The target is an NADPH-dependent FMN reductase-like domain-containing protein from Eubacteriales.

Target sequence: MRGGYMVTIIADEGKNQIGMELYQGLISKEVKTEYILLDNVEVKPCVSCGGCTYKTYGKCTVRDDGDFIYPKILRSNVLIFVSPITFGSYSFKIKRVFDKIGLIMDRHYFVENKEIVKGGKLGSKFKFFAIGDKENCIEEEIIAFQNLFHENLIITRGIGKAYIADKTLSEEMRNQIIEEVRSV

Starting minibinder: MLSEEDEELLEQVREALSWLSSGNRRTLPQVRVIFARYLEEIKETGNEELVERLIQFYEDYIVRRRQ

Co-folded model of the target and the binder:
Amino acid sequence: MRGGYMVTIIADEGKNQIGMELYQGLISKEVKTEYILLDNVEVKPCVSCGGCTYKTYGKCTVRDDGDFIYPKILRSNVLIFVSPITFGSYSFKIKRVFDKIGLIMDRHYFVENKEIVKGGKLGSKFKFFAIGDKENCIEEEIIAFQNLFHENLIITRGIGKAYIADKTLSEEMRNQIIEEVRSV
Amino acid sequence: MLSEEDEELLEQVREALSWLSSGNRRTLPQVRVIFARYLEEIKETGNEELVERLIQFYEDYIVRRRQ
């Protein structure tokens, strides 16, 4: 991972393979990309205990597969969530990943050369995107999802946007996302 | 009796309601419409226990958390 540009895709998906389609598109453009399907891992809910700040600095006190996920996110330039839009929100599996994002932010909230480092070792803002699958939702859920992601960008100081897909990535949307991911 | 699938749905709704209700006033009108849609769909299944659990979640996260 060192010395390279890297994307991490975290997907909660099944028959609609939006994240895999994006992964294949990025790989075909020789973008170094990790694809993590949440069906294959366990991330337990955040219990708001504070232990990651005061006891196991940079690690959750609740042991789960986050130990392997968050280091990959930390080393990446770009984070992409792929989730169905569920009740106007992420799926619960994606939400659990985001709820523990403080693990990454705790590592980046140290002082280096009299500056607070955030969003990565390079000192640049964190690129963060979401793709919401609208297959089974109403317009109000799409609006809620977009508002949710906007708040997530504010919290992480991320640069990015939410895309709304319907079962698949259109060629046009895939190309747009790849261009946003590759732009510095 | 709630199936494993129904319990997963309740978990999804509970987490979404918790997030969407956490002071984000831009989202509140959408939450009411979204909940009404889901409640209507679930009522049509005849699963009264699931309906009661959904109404309780709404009261806990939307009604009681607002003044």

All structures and effects on binding here are computed, not measured, and reflect how a structure prediction model judges the interface.

The first mutant, E11K+I34M+F35L, edits helices 1 and 2 of the starting binder, which has no reliable placement on the target and so no assignable contacts. It ranks lower than the start. Its own placement is also uncertain, leaving the drop unexplained.

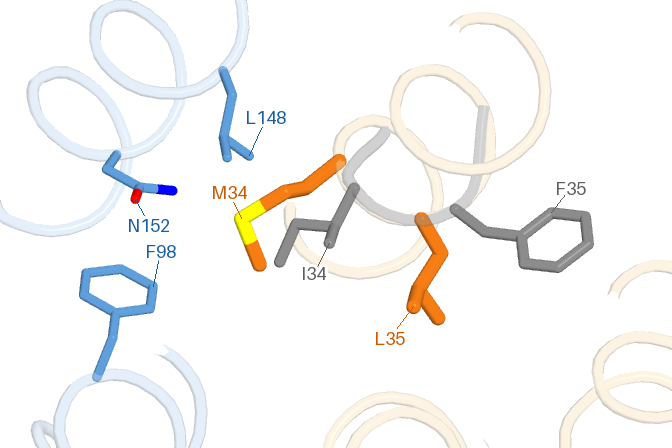
Binder edits I34M+F35L near target F98, L148 and N152, with the old binder overlaid on the new pose; old side chains are gray, new ones orange and target residues blue. Here and below, any dashes link polar atoms that lie close in one sampled model; the text counts only contacts that most of the models share.

A16Q+L17V+N24G changes two helix 1 residues and a loop asparagine, none with a known partner. Predicted affinity decreases relative to the start, and no dependable binding mode emerges to say why.

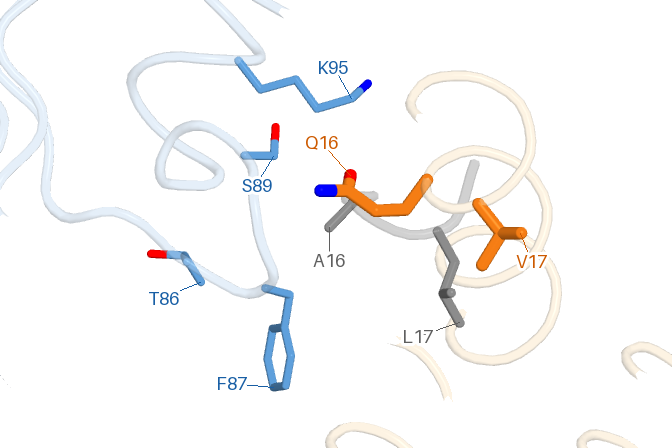
A16Q+L17V with target T86, F87, S89 and K95.

A16E+L20A+F35Y puts a charge and a smaller side chain on helix 1 and a hydroxyl on helix 2, again at positions without defined contacts. The mutant scores below the start, and where it sits remains unresolved.

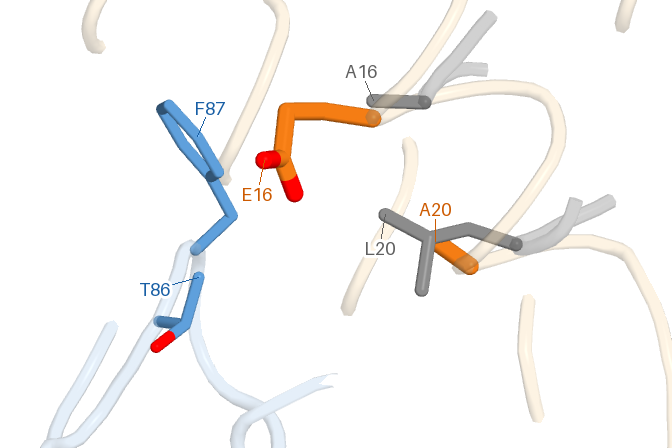
A16E+L20A near target T86 and F87, with the old binder overlaid on the new pose.

W19I+R26T+R37Y removes a tryptophan from helix 1 and arginines from the loop and helix 2, all without established partners. It is expected to reduce affinity. The modelled complex is too uncertain to interpret, and the starting design remains the current lead.

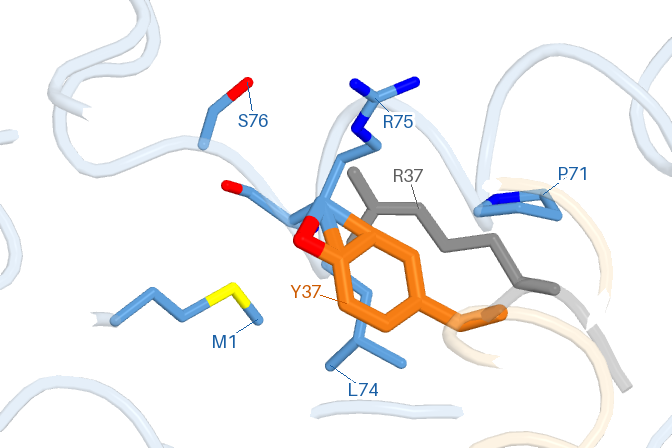
R37Y near target M1, P71, L74, R75 and S76, with the old binder overlaid on the new pose.

L20Y replaces a helix 1 leucine of undetermined contacts with tyrosine. Predicted affinity increases greatly, and this becomes the current lead. The binder now has a defined site, where Y20 hydrogen bonds to the backbone of target G88 and rests against target A144. Tyrosine probably anchors it by combining a ring for packing with a hydroxyl that can reach the target's loop backbone, which leucine lacks.

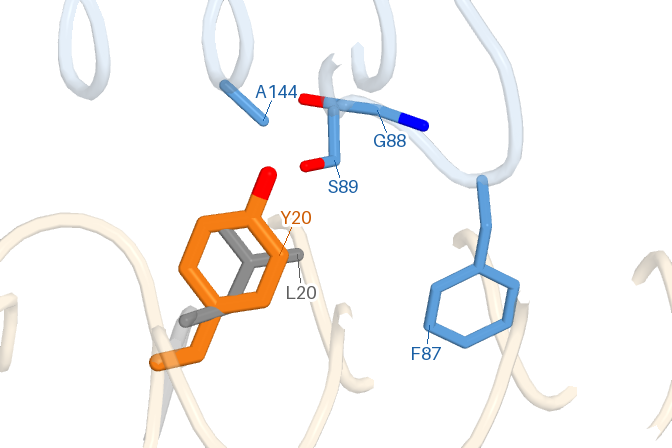
L20Y with target F87, G88, S89 and A144.

Y20P+N24G+F35Y replaces that tyrosine, along with N24, which grazes target N147, L148 and E151, and F35, which lies against target F87. It ranks far lower than the current lead and loses its defined placement. Proline removes the hydroxyl and tends to break helices, a plausible cause, though the other edits may contribute.

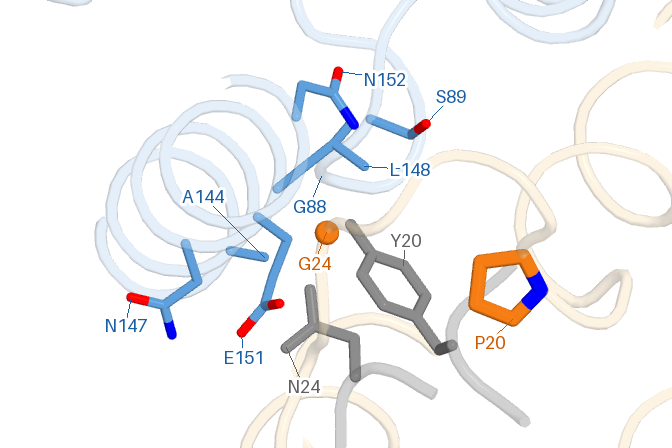
Y20P+N24G overlaid on the earlier pose, near target G88, S89, A144, N147, L148 and E151.

E11Q+N24E+F35H revisits binder N24 and F35 and also changes E11, which touches target F92 and forms a salt bridge with target R96. It is predicted to weaken binding sharply, and no trustworthy complex results. Possible reasons include the missing salt bridge, a new negative charge near target E151 and a more polar ring beside target F87.

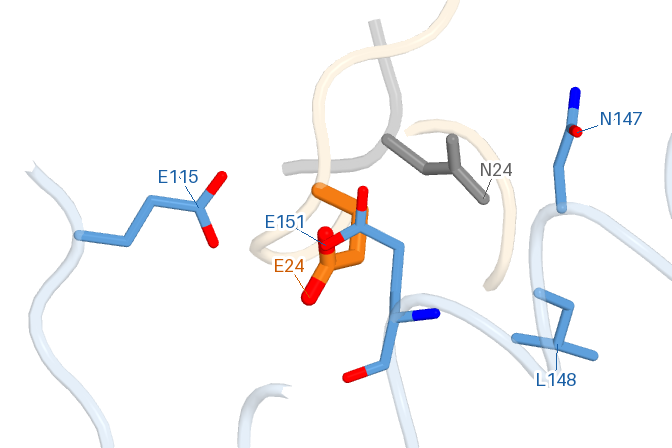
N24E overlaid on the earlier pose, near target E115, N147, L148 and E151.

In A16E+L17F+Q30M, the original A16 and L17 both contact target F87, while Q30 on helix 2 meets target E140 and I143. The mutant scores far below the current lead and cannot be placed reliably. A charge and extra bulk may both fit poorly around the nonpolar ring of target F87.

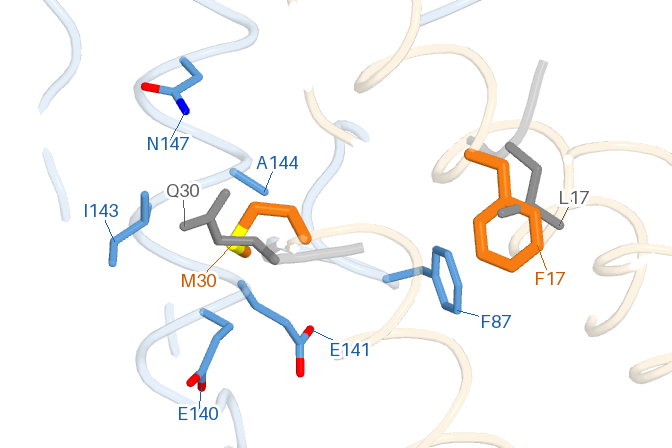
L17F+Q30M overlaid on the earlier pose, near target F87, E140, E141, I143, A144 and N147.

Q12F+L17Y+Y38I alters residues facing the same stretch of target. Binder Q12 hydrogen bonds to the backbone of target T86, Y90 and F92; L17 and Y38 touch target F87, and Y38 also bonds to its backbone. Predicted affinity decreases steeply, and the binding mode becomes uncertain. Neither the phenylalanine nor the isoleucine side chain can make those hydrogen bonds, which may account for part of the loss.

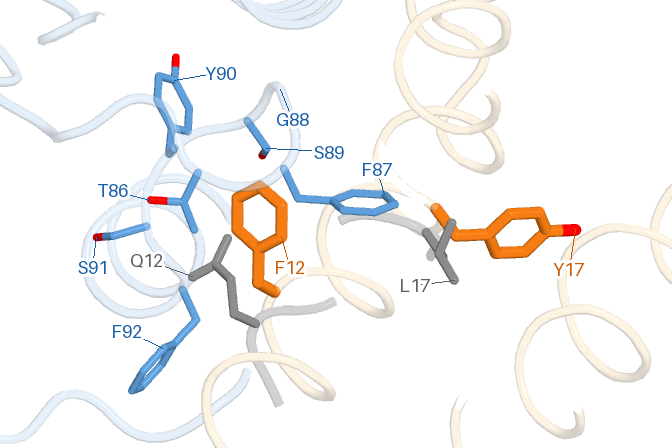
Q12F+L17Y overlaid on the earlier pose, beside target T86 through F92.

E8A+Q12L+I34F changes Q12 again, together with E8, which leans on target F92, and I34, which sits against target F87, E140 and E141. It ranks lower than the current lead. A8 still touches target F92 and F34 additionally reaches target G88, I138 and A144, but L12 keeps only a contact with target T86, and the salt bridge from binder E11 to target R96 disappears. The wider packing apparently fails to repay the lost polar interactions.

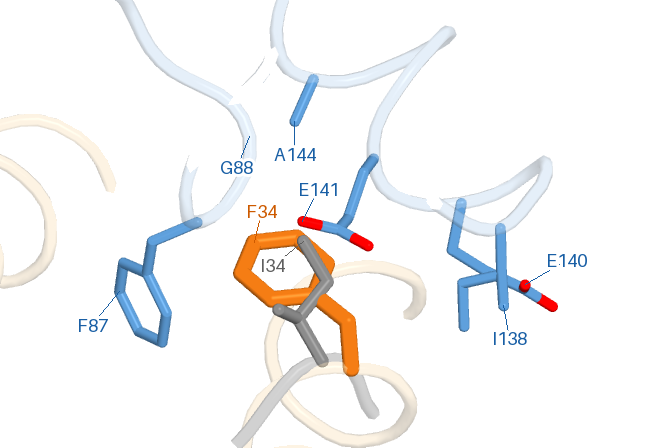
I34F with target F87, G88, I138, E140, E141 and A144.

Q30I+V33K+L54F edits Q30, beside target E140 and I143; V33, also beside E140; and L54 on helix 3, which has no consistent target contact. It is predicted to strengthen binding greatly and becomes the current lead. I30 keeps the same neighbours, K33 adds a salt bridge to target E140, and F54 reaches target F87. Binder Y20 also gains packing and a backbone hydrogen bond with target F87, and binder N24 bonds to the backbone of target A144. Charge pairing and fuller enclosure of F87 are likely contributors, although no edit is tested alone.

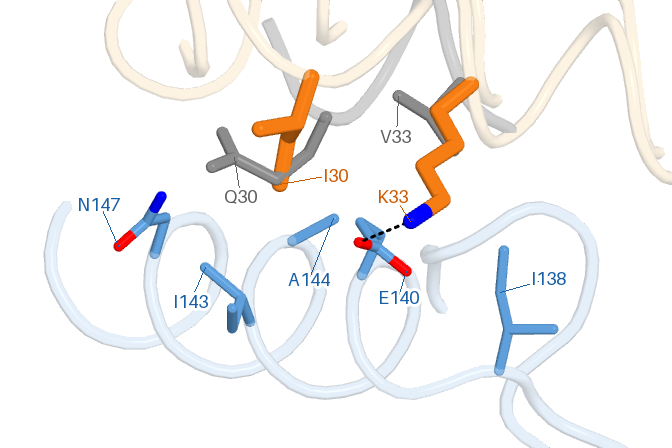
Q30I+V33K with target I138, E140, I143, A144 and N147.

S21L enlarges a helix 1 serine that makes no lasting contact with the target. The mutant scores far below the current lead. L21 does not engage the target either, yet binder Q12 and N24 lose their hydrogen bonds to target T86 and A144, respectively. N24 also leaves target N147, while Q12 gains packing against target F92. The effect looks indirect, perhaps a shift in how the helix sits.

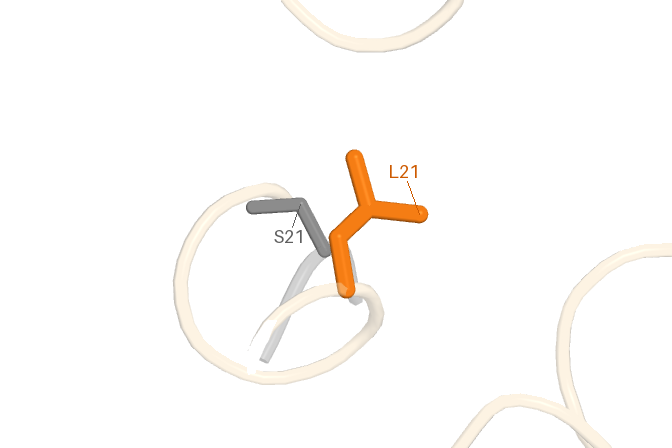
S21L, with no target residue close enough to draw.

W19F+Y20H+K33Y swaps W19, which lies against target K95, F98 and L148; Y20, bonded to the backbone of target F87 and G88; and K33, the partner of target E140. A large decrease in affinity is predicted, with no settled placement. The smaller rings may not span the same distances, and tyrosine cannot replace the salt bridge.

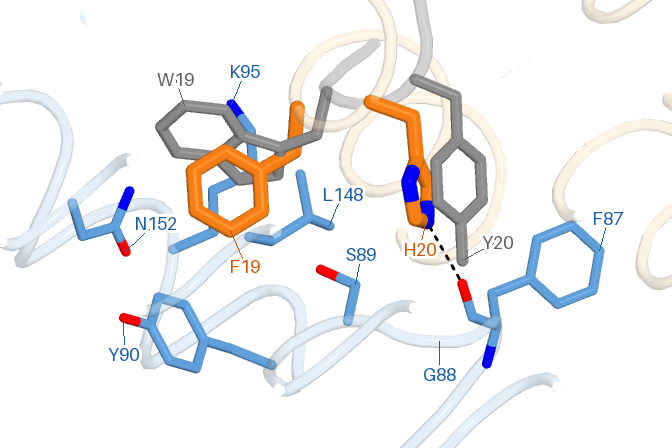
W19F+Y20H with target F87, G88, S89, Y90, K95, L148 and N152.

E15K reverses the charge of a helix 1 glutamate that touches target F92 and forms salt bridges with target K95 and R96, although it also lies near the acidic target D99. It ranks far lower than the current lead, and its position on the target becomes unclear. Attraction to the basic pair evidently matters more than any repulsion from D99.

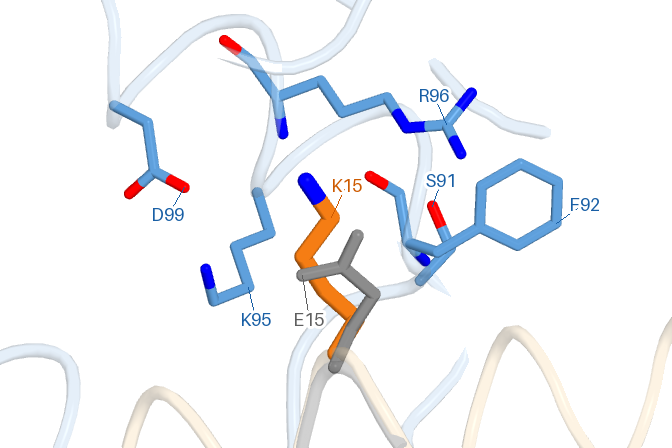
E15K overlaid on the earlier pose, near target S91, F92, K95, R96 and D99.

E8Q+V13T+K33Y changes binder residues that contact target F92, F87 and E140, respectively. It is expected to reduce affinity greatly, and yields no reliable complex. Removing the K33 salt bridge and bringing a hydroxyl beside target F87 could each be costly, but their effects cannot be separated.

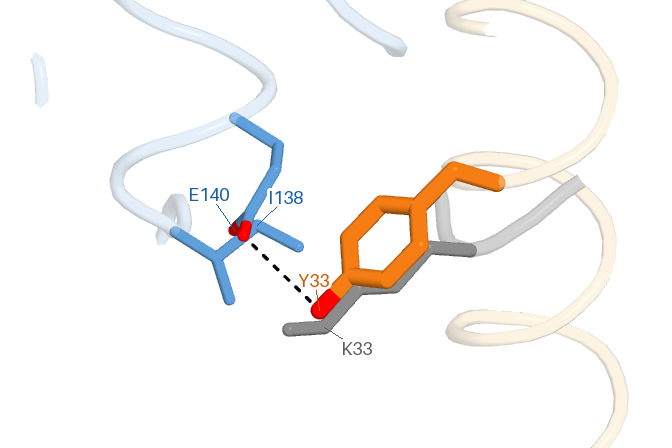
K33Y with target I138 and E140.

E11D+S18M+I34F shortens the salt-bridge partner of target R96 and enlarges both S18, which brushes target K95, and I34, next to target F87, E140 and E141. Predicted affinity decreases sharply, and the binder no longer docks in a well-defined way. Aspartate may fall short of the arginine, while the larger residues may crowd the interface.

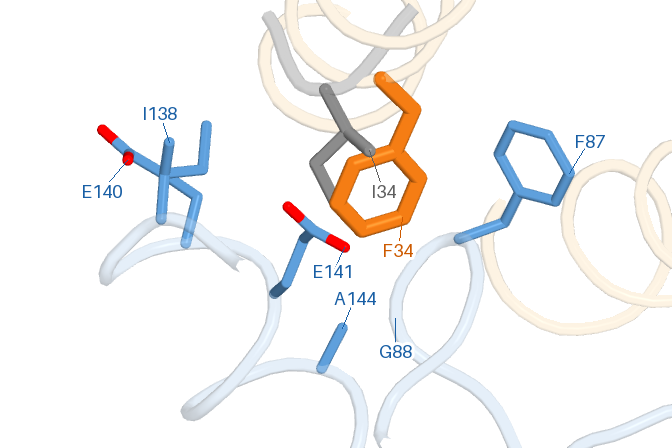
I34F with target F87, G88, I138, E140, E141 and A144.

Q12S+S21L+F35Y edits Q12, still bonded to the backbone of target T86, Y90 and F92; S21, which lacks a steady partner; and F35, against target F87. It ranks higher and becomes the current lead. S12 stays against target T86 and S91 but keeps only the hydrogen bond to F92, L21 has no regular contact, and Y35 only skims target F87. Binder E8 gains a salt bridge to target K93, and E11 adds packing against target R96. Binder W19 trades target K95 and F98 for N147, and N24 loses its bond to target A144. The smaller serine may let helix 1 settle differently, but the contacts do not establish why S21L, so unfavourable alone, is tolerated here.

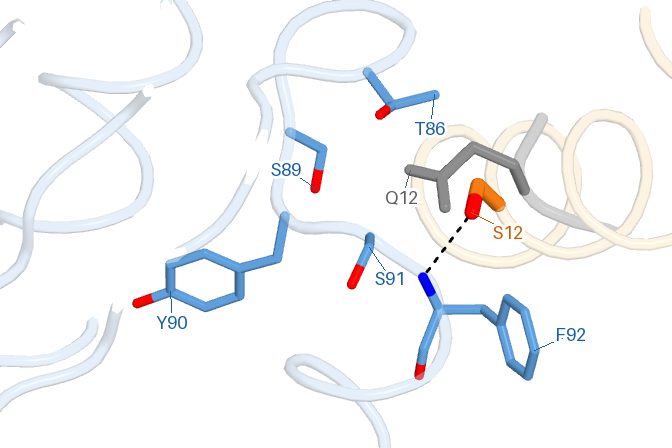
Q12S with target T86, S89, Y90, S91 and F92.

E8H replaces the glutamate that touches target F92 and now pairs with target K93. Predicted affinity is essentially unchanged, so the current lead stays. H8 keeps the F92 contact without the salt bridge, and binder R14 comes near the like-charged target R96. The pairing with K93 therefore seems dispensable.

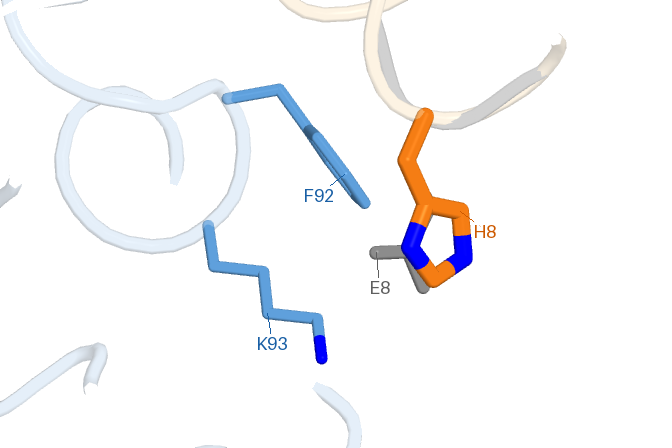
E8H with target F92 and K93.

The best design overall carries Q12S+L20Y+S21L+Q30I+V33K+F35Y+L54F. It ranks far higher than the start and has a confidently predicted interface.

Final sequence: MLSEEDEELLESVREALSWYLSGNRRTLPIVRKIYARYLEEIKETGNEELVERFIQFYEDYIVRRRQ

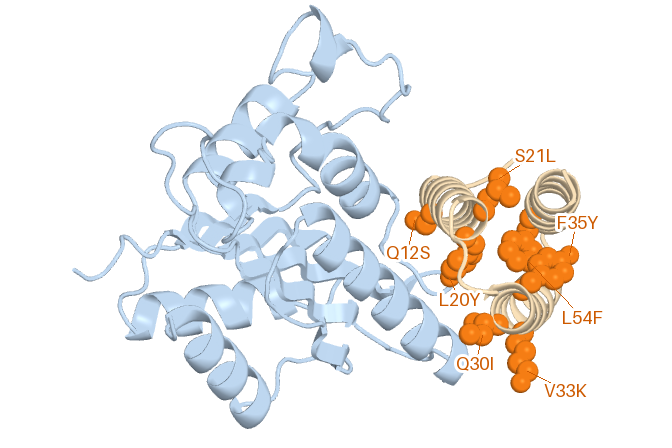
The whole final complex, with the target pale blue, the binder pale orange and side chains that differ from the start as orange spheres.

The predictions favor a binder that surrounds target F87 with nonpolar and aromatic side chains while hydrogen bonding to the nearby backbone. Binder V13, A16, L17, I34 and F54 supply packing, and Y20 and Y38 do both jobs. Tyrosine at position 20 has the clearest support, since that edit alone gives a large predicted gain. Serine or glutamine at position 12 can bond to the backbone of target F92, and W19 covers target N147 and L148.

Around this core, they favor complementary charges: glutamate at binder position 15 for target K95 and R96, probably glutamate at 11 for R96, and probably lysine at 33 for target E140. Position 8 accepts histidine as readily as glutamate.

The clearest things to avoid are a positive charge at binder position 15 and leucine at 21 without its accompanying edits. Evidence from combined edits also argues against replacing Y20, Y38 or K33, placing large nonpolar residues at 12 or phenylalanine at 34, and adding polarity at 13 and 16 or bulk at 17, where the binder meets target F87.